# Mutating a nanobody against a DEAD/DEAH box helicase

The target was a DEAD/DEAH box helicase from Enterobacteriaceae, possibly a single domain of it.

Target sequence: MNQRRKVITYVDAICGSGKSTTLQHYIKSSLLTNSEAIPPRFLLVMPTHELCGQVREELEQRRRVKSYHVDTETEAVNLLISTLEYDFQHSVIICTHQCFIHYCYRAALETELQNLLRNFSIFVDE

Starting nanobody, numbered sequentially along the chain: QVQLVESGGGLVQAGGSLRLSCAVSGRTVDTLIMGWFRQAPGKEREFVAGIARYADITYVADSAKGRFTISRDNAKNSVYLQMDSLKPEDTALYYCAANTRFRRGPGTGPSDYDYWGQGTQVTVSS

Folding the sequences together gives this model.
Amino acid sequence: MNQRRKVITYVDAICGSGKSTTLQHYIKSSLLTNSEAIPPRFLLVMPTHELCGQVREELEQRRRVKSYHVDTETEAVNLLISTLEYDFQHSVIICTHQCFIHYCYRAALETELQNLLRNFSIFVDE
Amino acid sequence: QVQLVESGGGLVQAGGSLRLSCAVSGRTVDTLIMGWFRQAPGKEREFVAGIARYADITYVADSAKGRFTISRDNAKNSVYLQMDSLKPEDTALYYCAANTRFRRGPGTGPSDYDYWGQGTQVTVSS
């Protein structure tokens, strides 16, 4: 029986965009101070595509952190899988709750998918 | 079950271009991670370029970056390697490879791929 990797989820209850700004600063600081051979990678799970897009833009424009938003309504889980598996140019991957929940259902059936998250710090924004 | 047939190799002068094709049968090409490898005489088989399943996320080896482009045509169930600004050191037997499994890591080693073509020779004269 395969053990699931521990998933670290941080949810800070703060008003407005302050929580997002703090998370983005933490991500940037982790990338700047990284001394490991395998750089840290982040999966951000957001309530809506609109918020995903806003965070991606802020990371790219204001923080100069390469980030990718899984921005599709059809086949979103396949795009997430492709991105987690093969995208090594973006430090941050961003998807919606719906996309992540469906990924988790699929990973329960195809346990090799759990390995794609091995090197990710996962943050779920409620 | 998956069969791969390369074509498009040949003799070309330095600075020239070639497009290699890989016809895939037995499976829809967008469900596979596809890669191109090459092997020059006396050298190990080395990764050249890869493309993710589902999405057009690509990875190109440093030796080919800016000169080679991998692409996929789902309608023709094929993958291509566009090689521009060819150099004599690009002379090698070029292999198409496919991976049907969900992988860990970037997939730049030959052991990451479970199906192989027979190769097509590229020779670049000075």
């Amino acid at each position: 029986m395969n053990q699931r990797r521990k998933v670290i989820t941080y949810v800070d209850a703060i008003c407005g965009s302050g929580k997002s700004t703090t998370l983005q600063h933490y991500i940037k600081s982790s990338l700047l101070t990284n001394s490991e051979a395998i750089p840290p990678r982040f999966l951000l799970v957001m309530p809506t595509h609109e918020l995903c897009g806003q965070v991606r833009e802020e990371l790219e424009q204001r923080r100069r952190v390469k980030s990718y938003h899984v921005d599709t309504e059809t086949e979103a889980v396949n795009l997430l899988i492709s991105t987690l598996e093969y995208d090594f140019q973006h430090s941050v991957i961003i998807c919606t709750h719906q996309c992540f929940i469906h990924y988790c259902y699929r990973a329960a059936l195809e346990t090799e998918l759990q390995n794609l998250l091995r090197n990710f710090s996962i943050f779920v924004d409620e | 079950q998956v069969q791969l047939v390369e074509s498009g190799g040949g003799l070309v002068q330095a600075g020239g271009s070639l497009r290699l094709s890989c016809a895939v049968s037995g499976r829809t090409v967008d469900t596979l991670i596809m890669g191109w490898f090459r092997q020059a005489p006396g050298k190990e088989r080395e990764f050249v370029a890869g493309i993710a399943r589902y999405a057009d996320i690509t990875y190109v080896a440093d030796s080919a970056k800016g000169r080679f482009t991998i692409s996929r045509d789902n309608a023709k169930n094929s993958v291509y390697l566009q090689m521009d600004s060819l150099k004599p050191e690009d002379t090698a037997l070029y292999y198409c490879a496919a991976n049907t499994r969900f992988r860990r890591g970037p997939g730049t080693g030959p052991s990451d791929y479970d199906y192989w073509g027979q190769g097509t020779q590229v020779t670049v004269s000075s």

All structures and binding outcomes below were computed, and none was measured.

## 1. R104L

The first mutant replaced R104, in the binder's CDR3, with leucine. The arginine had no consistent contact with the target. With R104L, the binder was predicted to bind far less tightly than the starting design, which remained the running best.

The mutant could not be placed reliably on the target. The old contacts did not explain this, although a long, charged side chain can influence a loop's shape without touching its partner.

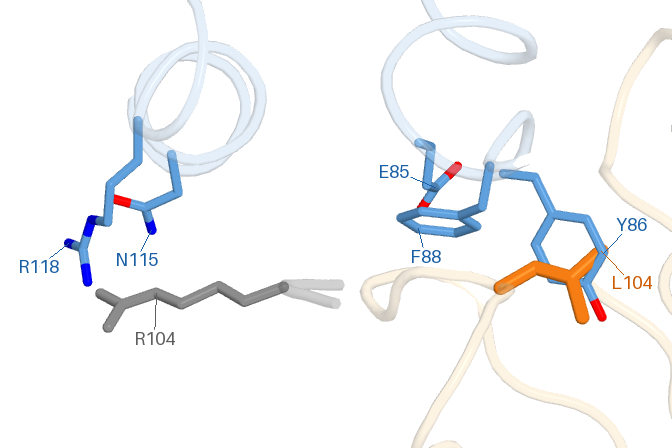
R104L overlaid on the earlier design's pose near target E85, Y86 and F88, with the old side chain gray, the new one orange and target residues blue. These views use one predicted model apiece and draw its polar contacts as dashes; the description keeps to bonds found in a majority of the models.

## 2. F102K

F102, also in CDR3, rested against the target's helical residues I81, E112 and L113. When it became lysine, the complex was predicted to form much less readily, and the mutation was dropped.

No dependable binding arrangement emerged. Lysine might in principle have paired with target E112, but isoleucine and leucine offer a greasy surface, which probably suited a flat ring better than a flexible, charged chain.

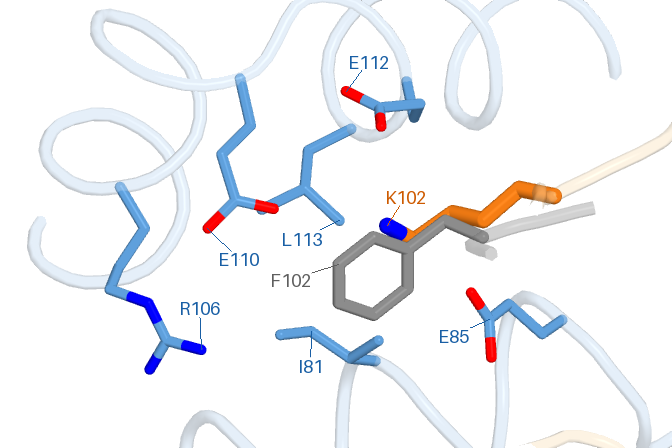
F102K with target I81, E112 and L113.

## 3. G105Y

G105 in the binder's CDR3 only grazed target E85 and F88. Under G105Y, predicted binding was severely impaired, so the running best kept its glycine.

The mutant had no well-defined position on the target. Glycine has no side chain and lets a loop lie close to a surface, so the likeliest explanation was that a tyrosine ring needed more room than this site offered.

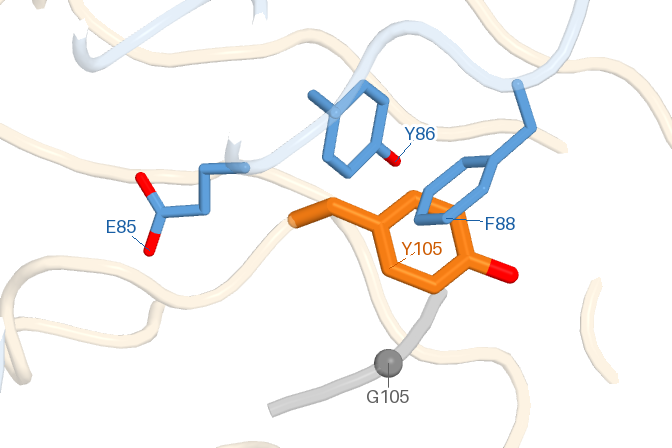
G105Y overlaid on the earlier design's pose, with target E85, Y86 and F88.

## 4. A52F

In CDR2, the methyl group of A52 lay against target Y86. A52F left the nanobody a far weaker predicted binder and was discarded.

No convincing complex was found. Aromatic rings often stack well, but only when there is space for both. Here alanine already reached the target's tyrosine, so phenylalanine probably crowded it.

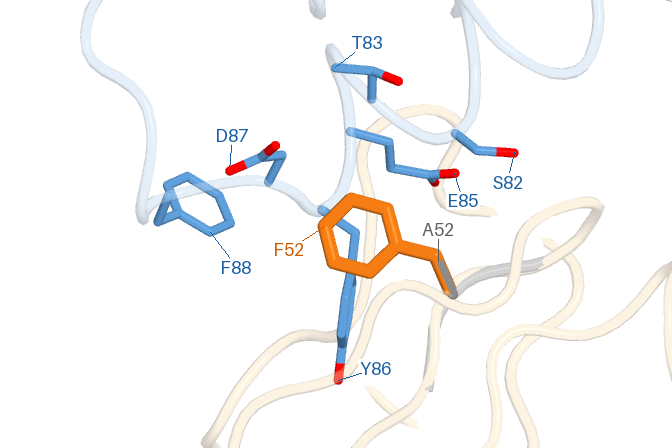
A52F overlaid on the earlier design's pose, with target S82, E85 and Y86.

## 5. G50R and Y54F

This mutant carried two CDR2 mutations. G50, which brushed target Y86, became arginine, and Y54, which lay against target N78, became phenylalanine. Together they greatly decreased the binder's predicted affinity, and neither was kept.

The mutant's placement was too uncertain to assign contacts. Arginine added bulk and charge near target Y86, while phenylalanine removed a hydroxyl near a polar residue. Either could have been responsible.

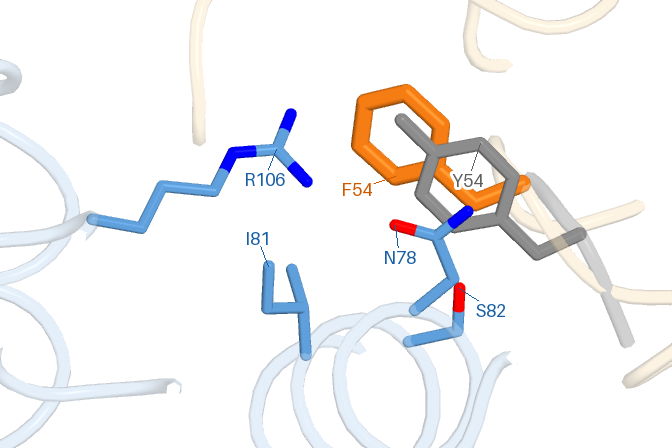
Y54F with target N78, I81 and S82.

## 6. P106G

The binder's P106, in CDR3, sat against the ring of F88 in a target loop. The complex with the P106G mutant was predicted to be much weaker than that of the running best, and proline stayed.

No reliable arrangement was obtained. Glycine offered no side chain to cover target F88 and also made the backbone more flexible, and either effect may have unsettled CDR3.

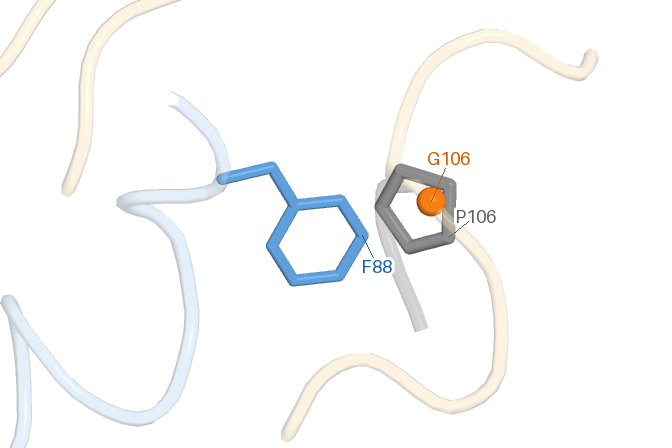
P106G with target F88.

## 7. A52V

The binder's A52, in contact with target Y86, was next changed to valine, which is two methyl groups larger. With A52V, the binder was expected to hold the target far less tightly, and the running best was unchanged.

Again the nanobody found no definite position. Valine branches right beside the backbone, and its result, taken with that of phenylalanine, suggested that space here was very limited.

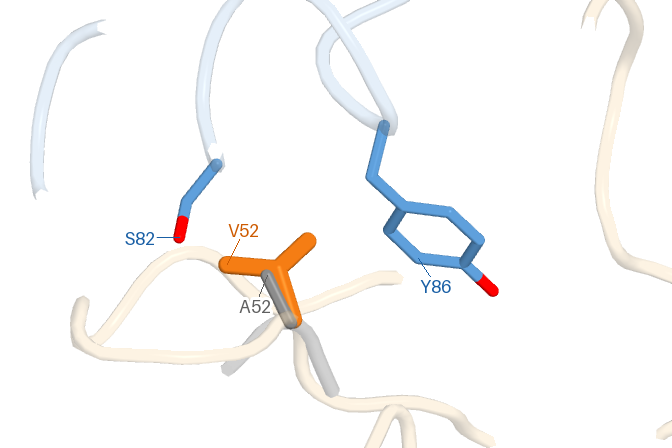
A52V with target S82 and Y86.

## 8. Y54N

Here the binder's Y54, whose ring met target N78, was replaced by asparagine. The complex was predicted to form far less readily, so the mutation was set aside.

The prediction gave no trustworthy interface. Two asparagines can hydrogen-bond, but the shorter side chain gave up the broad face of tyrosine. That surface may have mattered more than a polar match.

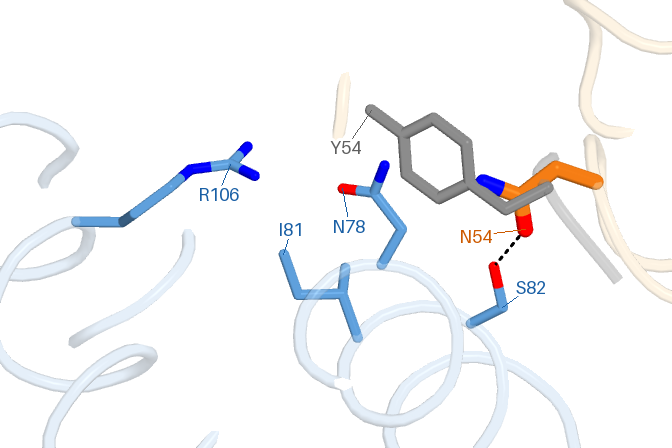
Y54N with target N78, I81 and S82.

## 9. G50H

The binder's G50, in slight contact with target Y86, became histidine. Modelled binding under G50H was heavily impaired, and glycine was retained.

The mutant did not settle on the target. This time position 50 had changed alone, so a side chain here was enough to account for the loss. Glycine's slight contact may have reflected a tight space that a ring could not enter.

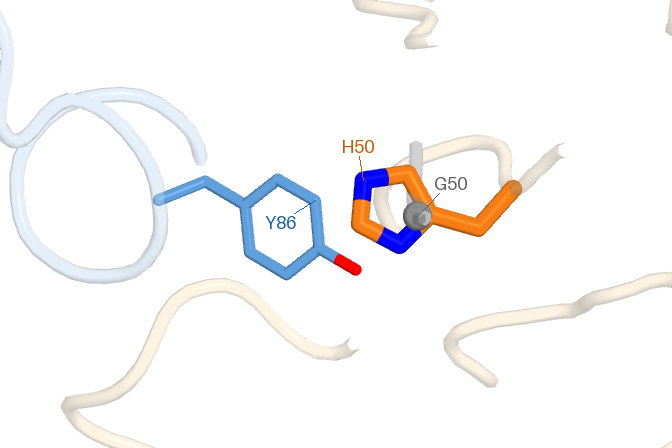
G50H with target Y86.

## 10. A52S

A52S added a hydroxyl to the small CDR2 side chain that touched target Y86. It left the nanobody a stronger predicted binder, and this mutant became the running best.

S52 still lay against target Y86. Serine is small and unbranched, so it presumably fitted where valine and phenylalanine had not. It made no identified hydrogen bond to the target, however, and its own contacts did not explain the advantage over alanine.

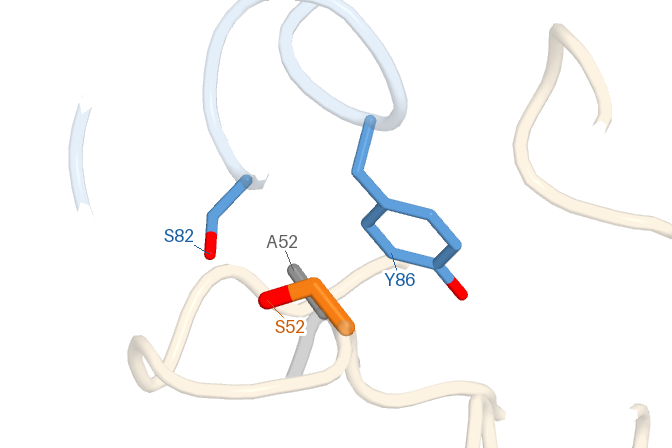
A52S with target S82 and Y86.

## 11. G105S

In the new running best, the backbone of the binder's G105 was hydrogen-bonded to the backbone of target E85. Changing this glycine to serine increased the predicted affinity, and G105S was carried forward with A52S.

S105 itself touched target E85, Y86 and F88 only lightly, without the backbone bond. Elsewhere, the binder's Y59 came to rest on target Y86 and formed hydrogen bonds to the backbone of target Y86 and F88. The binder's I51 lost its backbone bond to target Y86, and P106 stopped leaning on that residue.

The gain therefore seemed indirect. A small side chain may have nudged the loops into a better fit, where the much larger tyrosine had probably obstructed them.

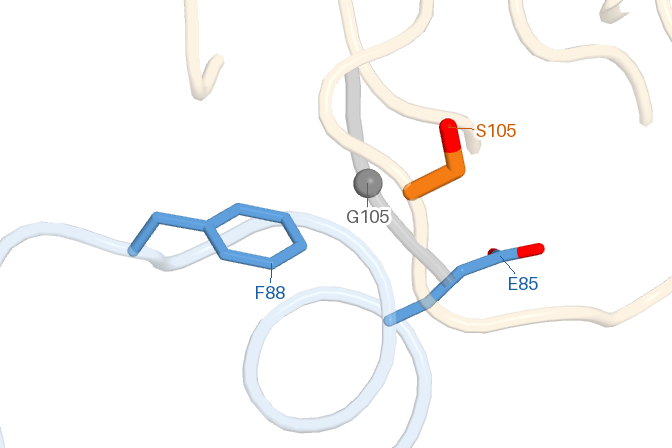
G105S with target E85 and F88.

## 12. F102Y and P106R

Two CDR3 residues changed together. F102, which covered target I81, E112, L113 and L116, became tyrosine. P106, which lay on target F88 and had a backbone hydrogen bond to target Y86, became arginine. The resulting complex was predicted to be tighter than that of the running best, and both mutations were carried forward.

Y102 kept the contacts with target I81, E112 and L113, though not L116. It added a hydrogen bond to the target's R106 and a backbone hydrogen bond to target E112. The binder's own R106 preserved both of proline's interactions. In addition, the binder's I57 gained contact with target T83, and its R101 with target E112.

Tyrosine plausibly suited a greasy patch with a polar rim. Arginine's long chain could cover target F88 as glycine could not, which suggested that proline's rigidity was dispensable. Neither mutation was tested alone, so the credit could not be divided.

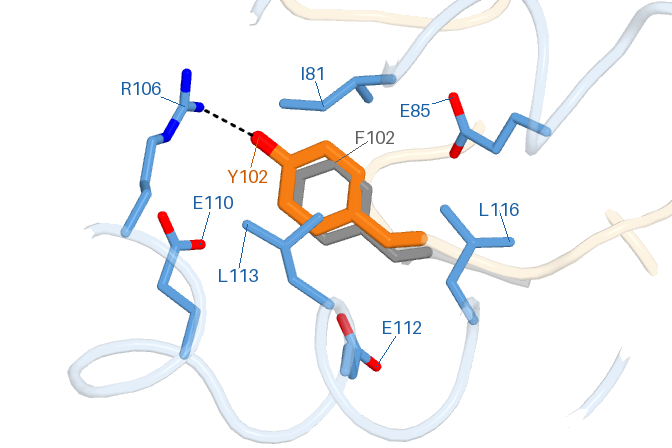
F102Y with target I81, R106, E112, L113 and L116.

## 13. Y102W

The binder's Y102, lying on target I81, E112 and L113 and hydrogen-bonded to target R106 and E112, was enlarged to tryptophan. With Y102W, the binder was predicted to bind much less tightly, and tyrosine stayed.

The nanobody shifted on the target. W102 now lay against target E85, L116 and N119, with a hydrogen bond to the E85 backbone. The binder's I51 regained its backbone bond to target Y86 and its A55 reached target L79, but Y59 lost its hydrogen bonds and its contact with target Y86. The double ring probably did not fit the old site, so being aromatic was not enough.

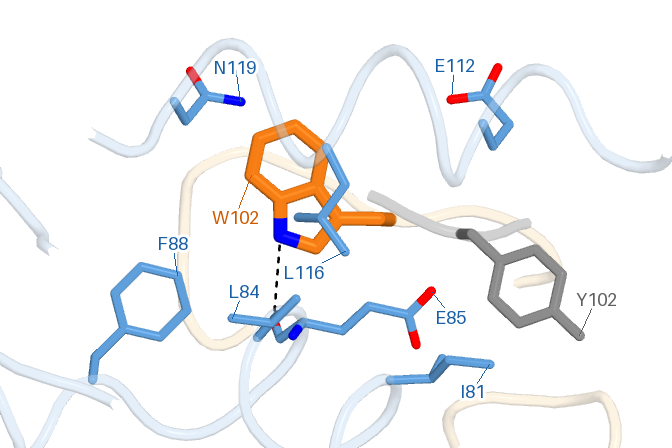
Y102W with target I81, E85, L116 and N119.

## 14. G50M

The binder's G50, still only skimming target Y86, was changed to methionine. The complex was expected to form much less readily, and the mutation was not kept.

No credible placement resulted. Methionine is flexible and uncharged, yet it fared poorly, as had histidine and the mutant containing arginine. Lack of room was the simplest explanation common to all three.

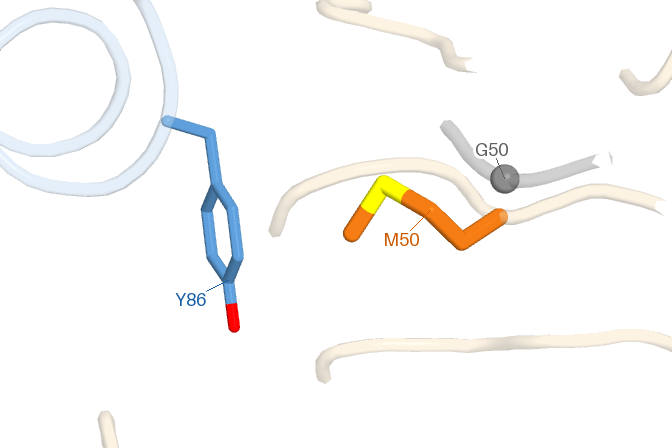
G50M with target Y86.

## 15. Y102Q and R104K

This mutant changed the binder's Y102, on the patch around target I81 and L113, to glutamine, and its R104 to lysine. In the running best, R104 now lay against target R41, F88, N119 and F120 and hydrogen-bonded to the backbone of target L84 and D87, despite the like charge of R41. Predicted binding under the two mutations was severely impaired, and both were dropped.

Q102 touched target E85 and L116 instead of the old patch, and K104 merely grazed target N119. The binder's R53 gained a salt bridge to target E110, but Y59 again lost its hydrogen bonds and its contact with target Y86.

Glutamine lacked the ring, while lysine kept the charge without arginine's flat head, which can donate several hydrogen bonds. Both losses may have contributed.

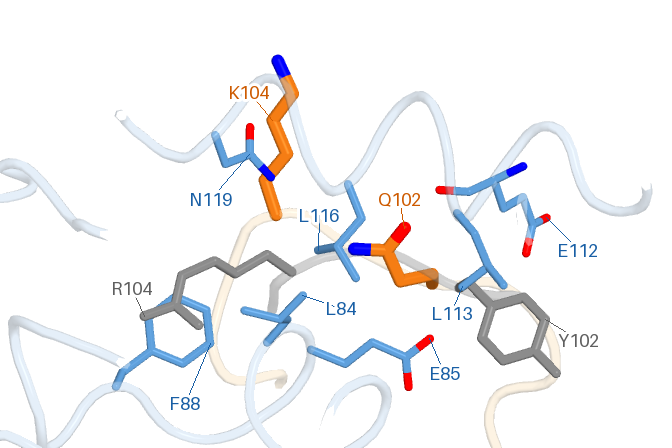
R104K and Y102Q with target L84, E85, F88, L116 and N119.

## 16. S52L and R104G

The binder's S52, against target Y86, became leucine. Its R104, which reached the backbone of target L84 and D87 and the side chains around F88, became glycine. The pair left the nanobody a much weaker predicted binder, and the running best stood.

The mutant could not be positioned with any certainty. Leucine probably crowded position 52, in keeping with valine and phenylalanine, while glycine removed the whole arginine side chain. Their separate effects were unknown.

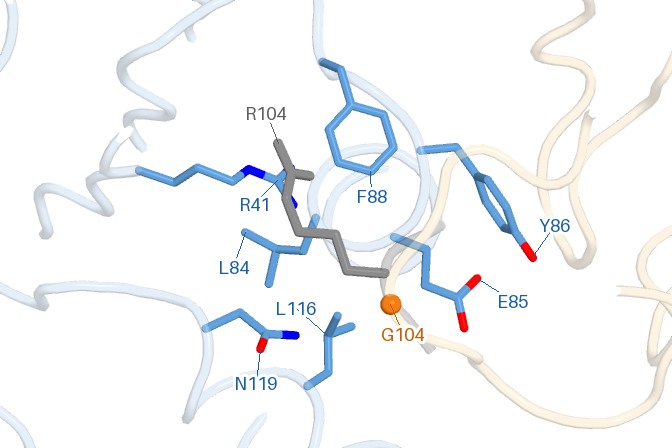
R104G with target R41, L84, F88 and N119.

## 17. A55L and R104Y

A55 in CDR2, whose backbone hydrogen-bonded to target S82, became leucine. The binder's R104, bonded to the target backbone and close to the positively charged target R41, became tyrosine. These changes sharply decreased the computed affinity, and neither was retained.

L55 touched target Y68 and no longer bonded to S82. Y104 hydrogen-bonded to target R41 and lay against target R41, E85, F88 and N119, but lacked arginine's bonds to the backbone. The binder's R103 gained a backbone bond to target E85, while R53 stopped resting on that residue and Y59 lost its bonds to target Y86 and F88.

Removing the like-charge pairing apparently did not make up for the lost hydrogen bonds, although neither mutation could be singled out.

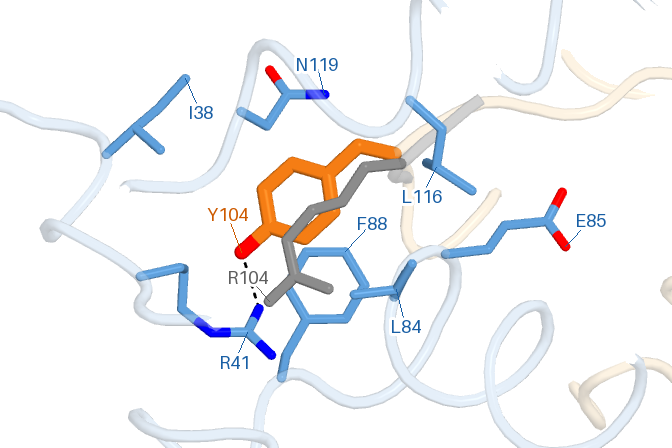
R104Y with target R41, E85, F88 and N119.

## 18. Y54Q and Y59F

Two CDR2 tyrosines were replaced. Y54, against target N78 and I81, became glutamine. Y59, which lay on target Y86 and F88 and hydrogen-bonded to their backbone, became phenylalanine. The complex with this mutant was predicted to be far weaker than that of the running best, and both tyrosines were kept.

Q54 stayed against target N78 and hydrogen-bonded to it, but lost target I81. F59 had only a faint contact with target Y86. The hydroxyl at position 59 had probably held its ring in place, and position 54 may have missed its ring, as with asparagine. The two effects were not separated.

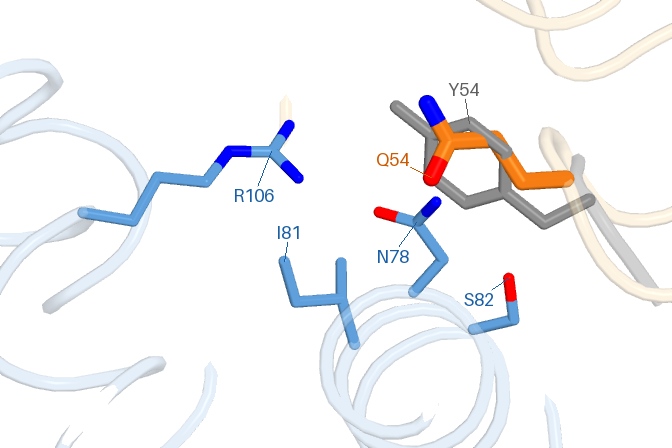
Y54Q with target N78, I81 and S82.

## What this target wants from a binder

The best design overall was mutant 12, which carried A52S, F102Y, G105S and P106R. It was predicted to bind far better than the starting nanobody, with a confidently modelled interface.

Final sequence: QVQLVESGGGLVQAGGSLRLSCAVSGRTVDTLIMGWFRQAPGKEREFVAGISRYADITYVADSAKGRFTISRDNAKNSVYLQMDSLKPEDTALYYCAANTRYRRSRGTGPSDYDYWGQGTQVTVSS

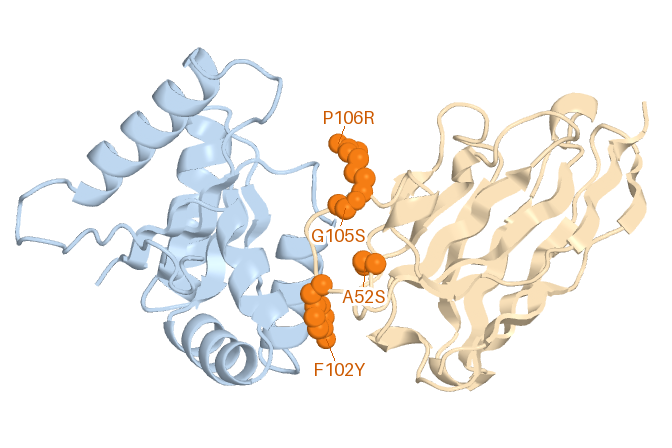
The whole final complex, with the target pale blue, the binder pale orange and the side chains that differ from the start as orange spheres.

The modelled interface centred on the target's helical stretch from N78 to Y86 and the loop residue F88. The binder's I33, S52, I57 and Y59 gathered around target Y86, R53 formed a salt bridge with target E85, and the backbones of R53 and A55 bonded to target S82. In CDR3, S105 once more had a backbone bond to target E85, while R101 and Y102 reached target E112.

The predictions favored small residues where the binder approached target E85 and Y86 closely: glycine at 50 and serine at 52 and 105. They favored tyrosine at 54, 59 and 102, where a ring could cover target surface and, at 59 and 102, also supply hydrogen bonds. They favored arginine at 104, reaching the target backbone, and a side chain able to cover target F88 at 106, either proline or arginine. Support for Y59, Y102 and the binder's R106 came partly from paired mutations and was correspondingly less specific.

The predictions disfavored bulk at binder positions 50, 52 and 105, glycine at 106, and every replacement tried for R104. They also disfavored giving up the ring at 54 or 102, or enlarging it at 102. New contacts did not rescue the mutants in which Y59 lost its hydrogen bonds to the target backbone, so the predictions favored keeping those bonds intact.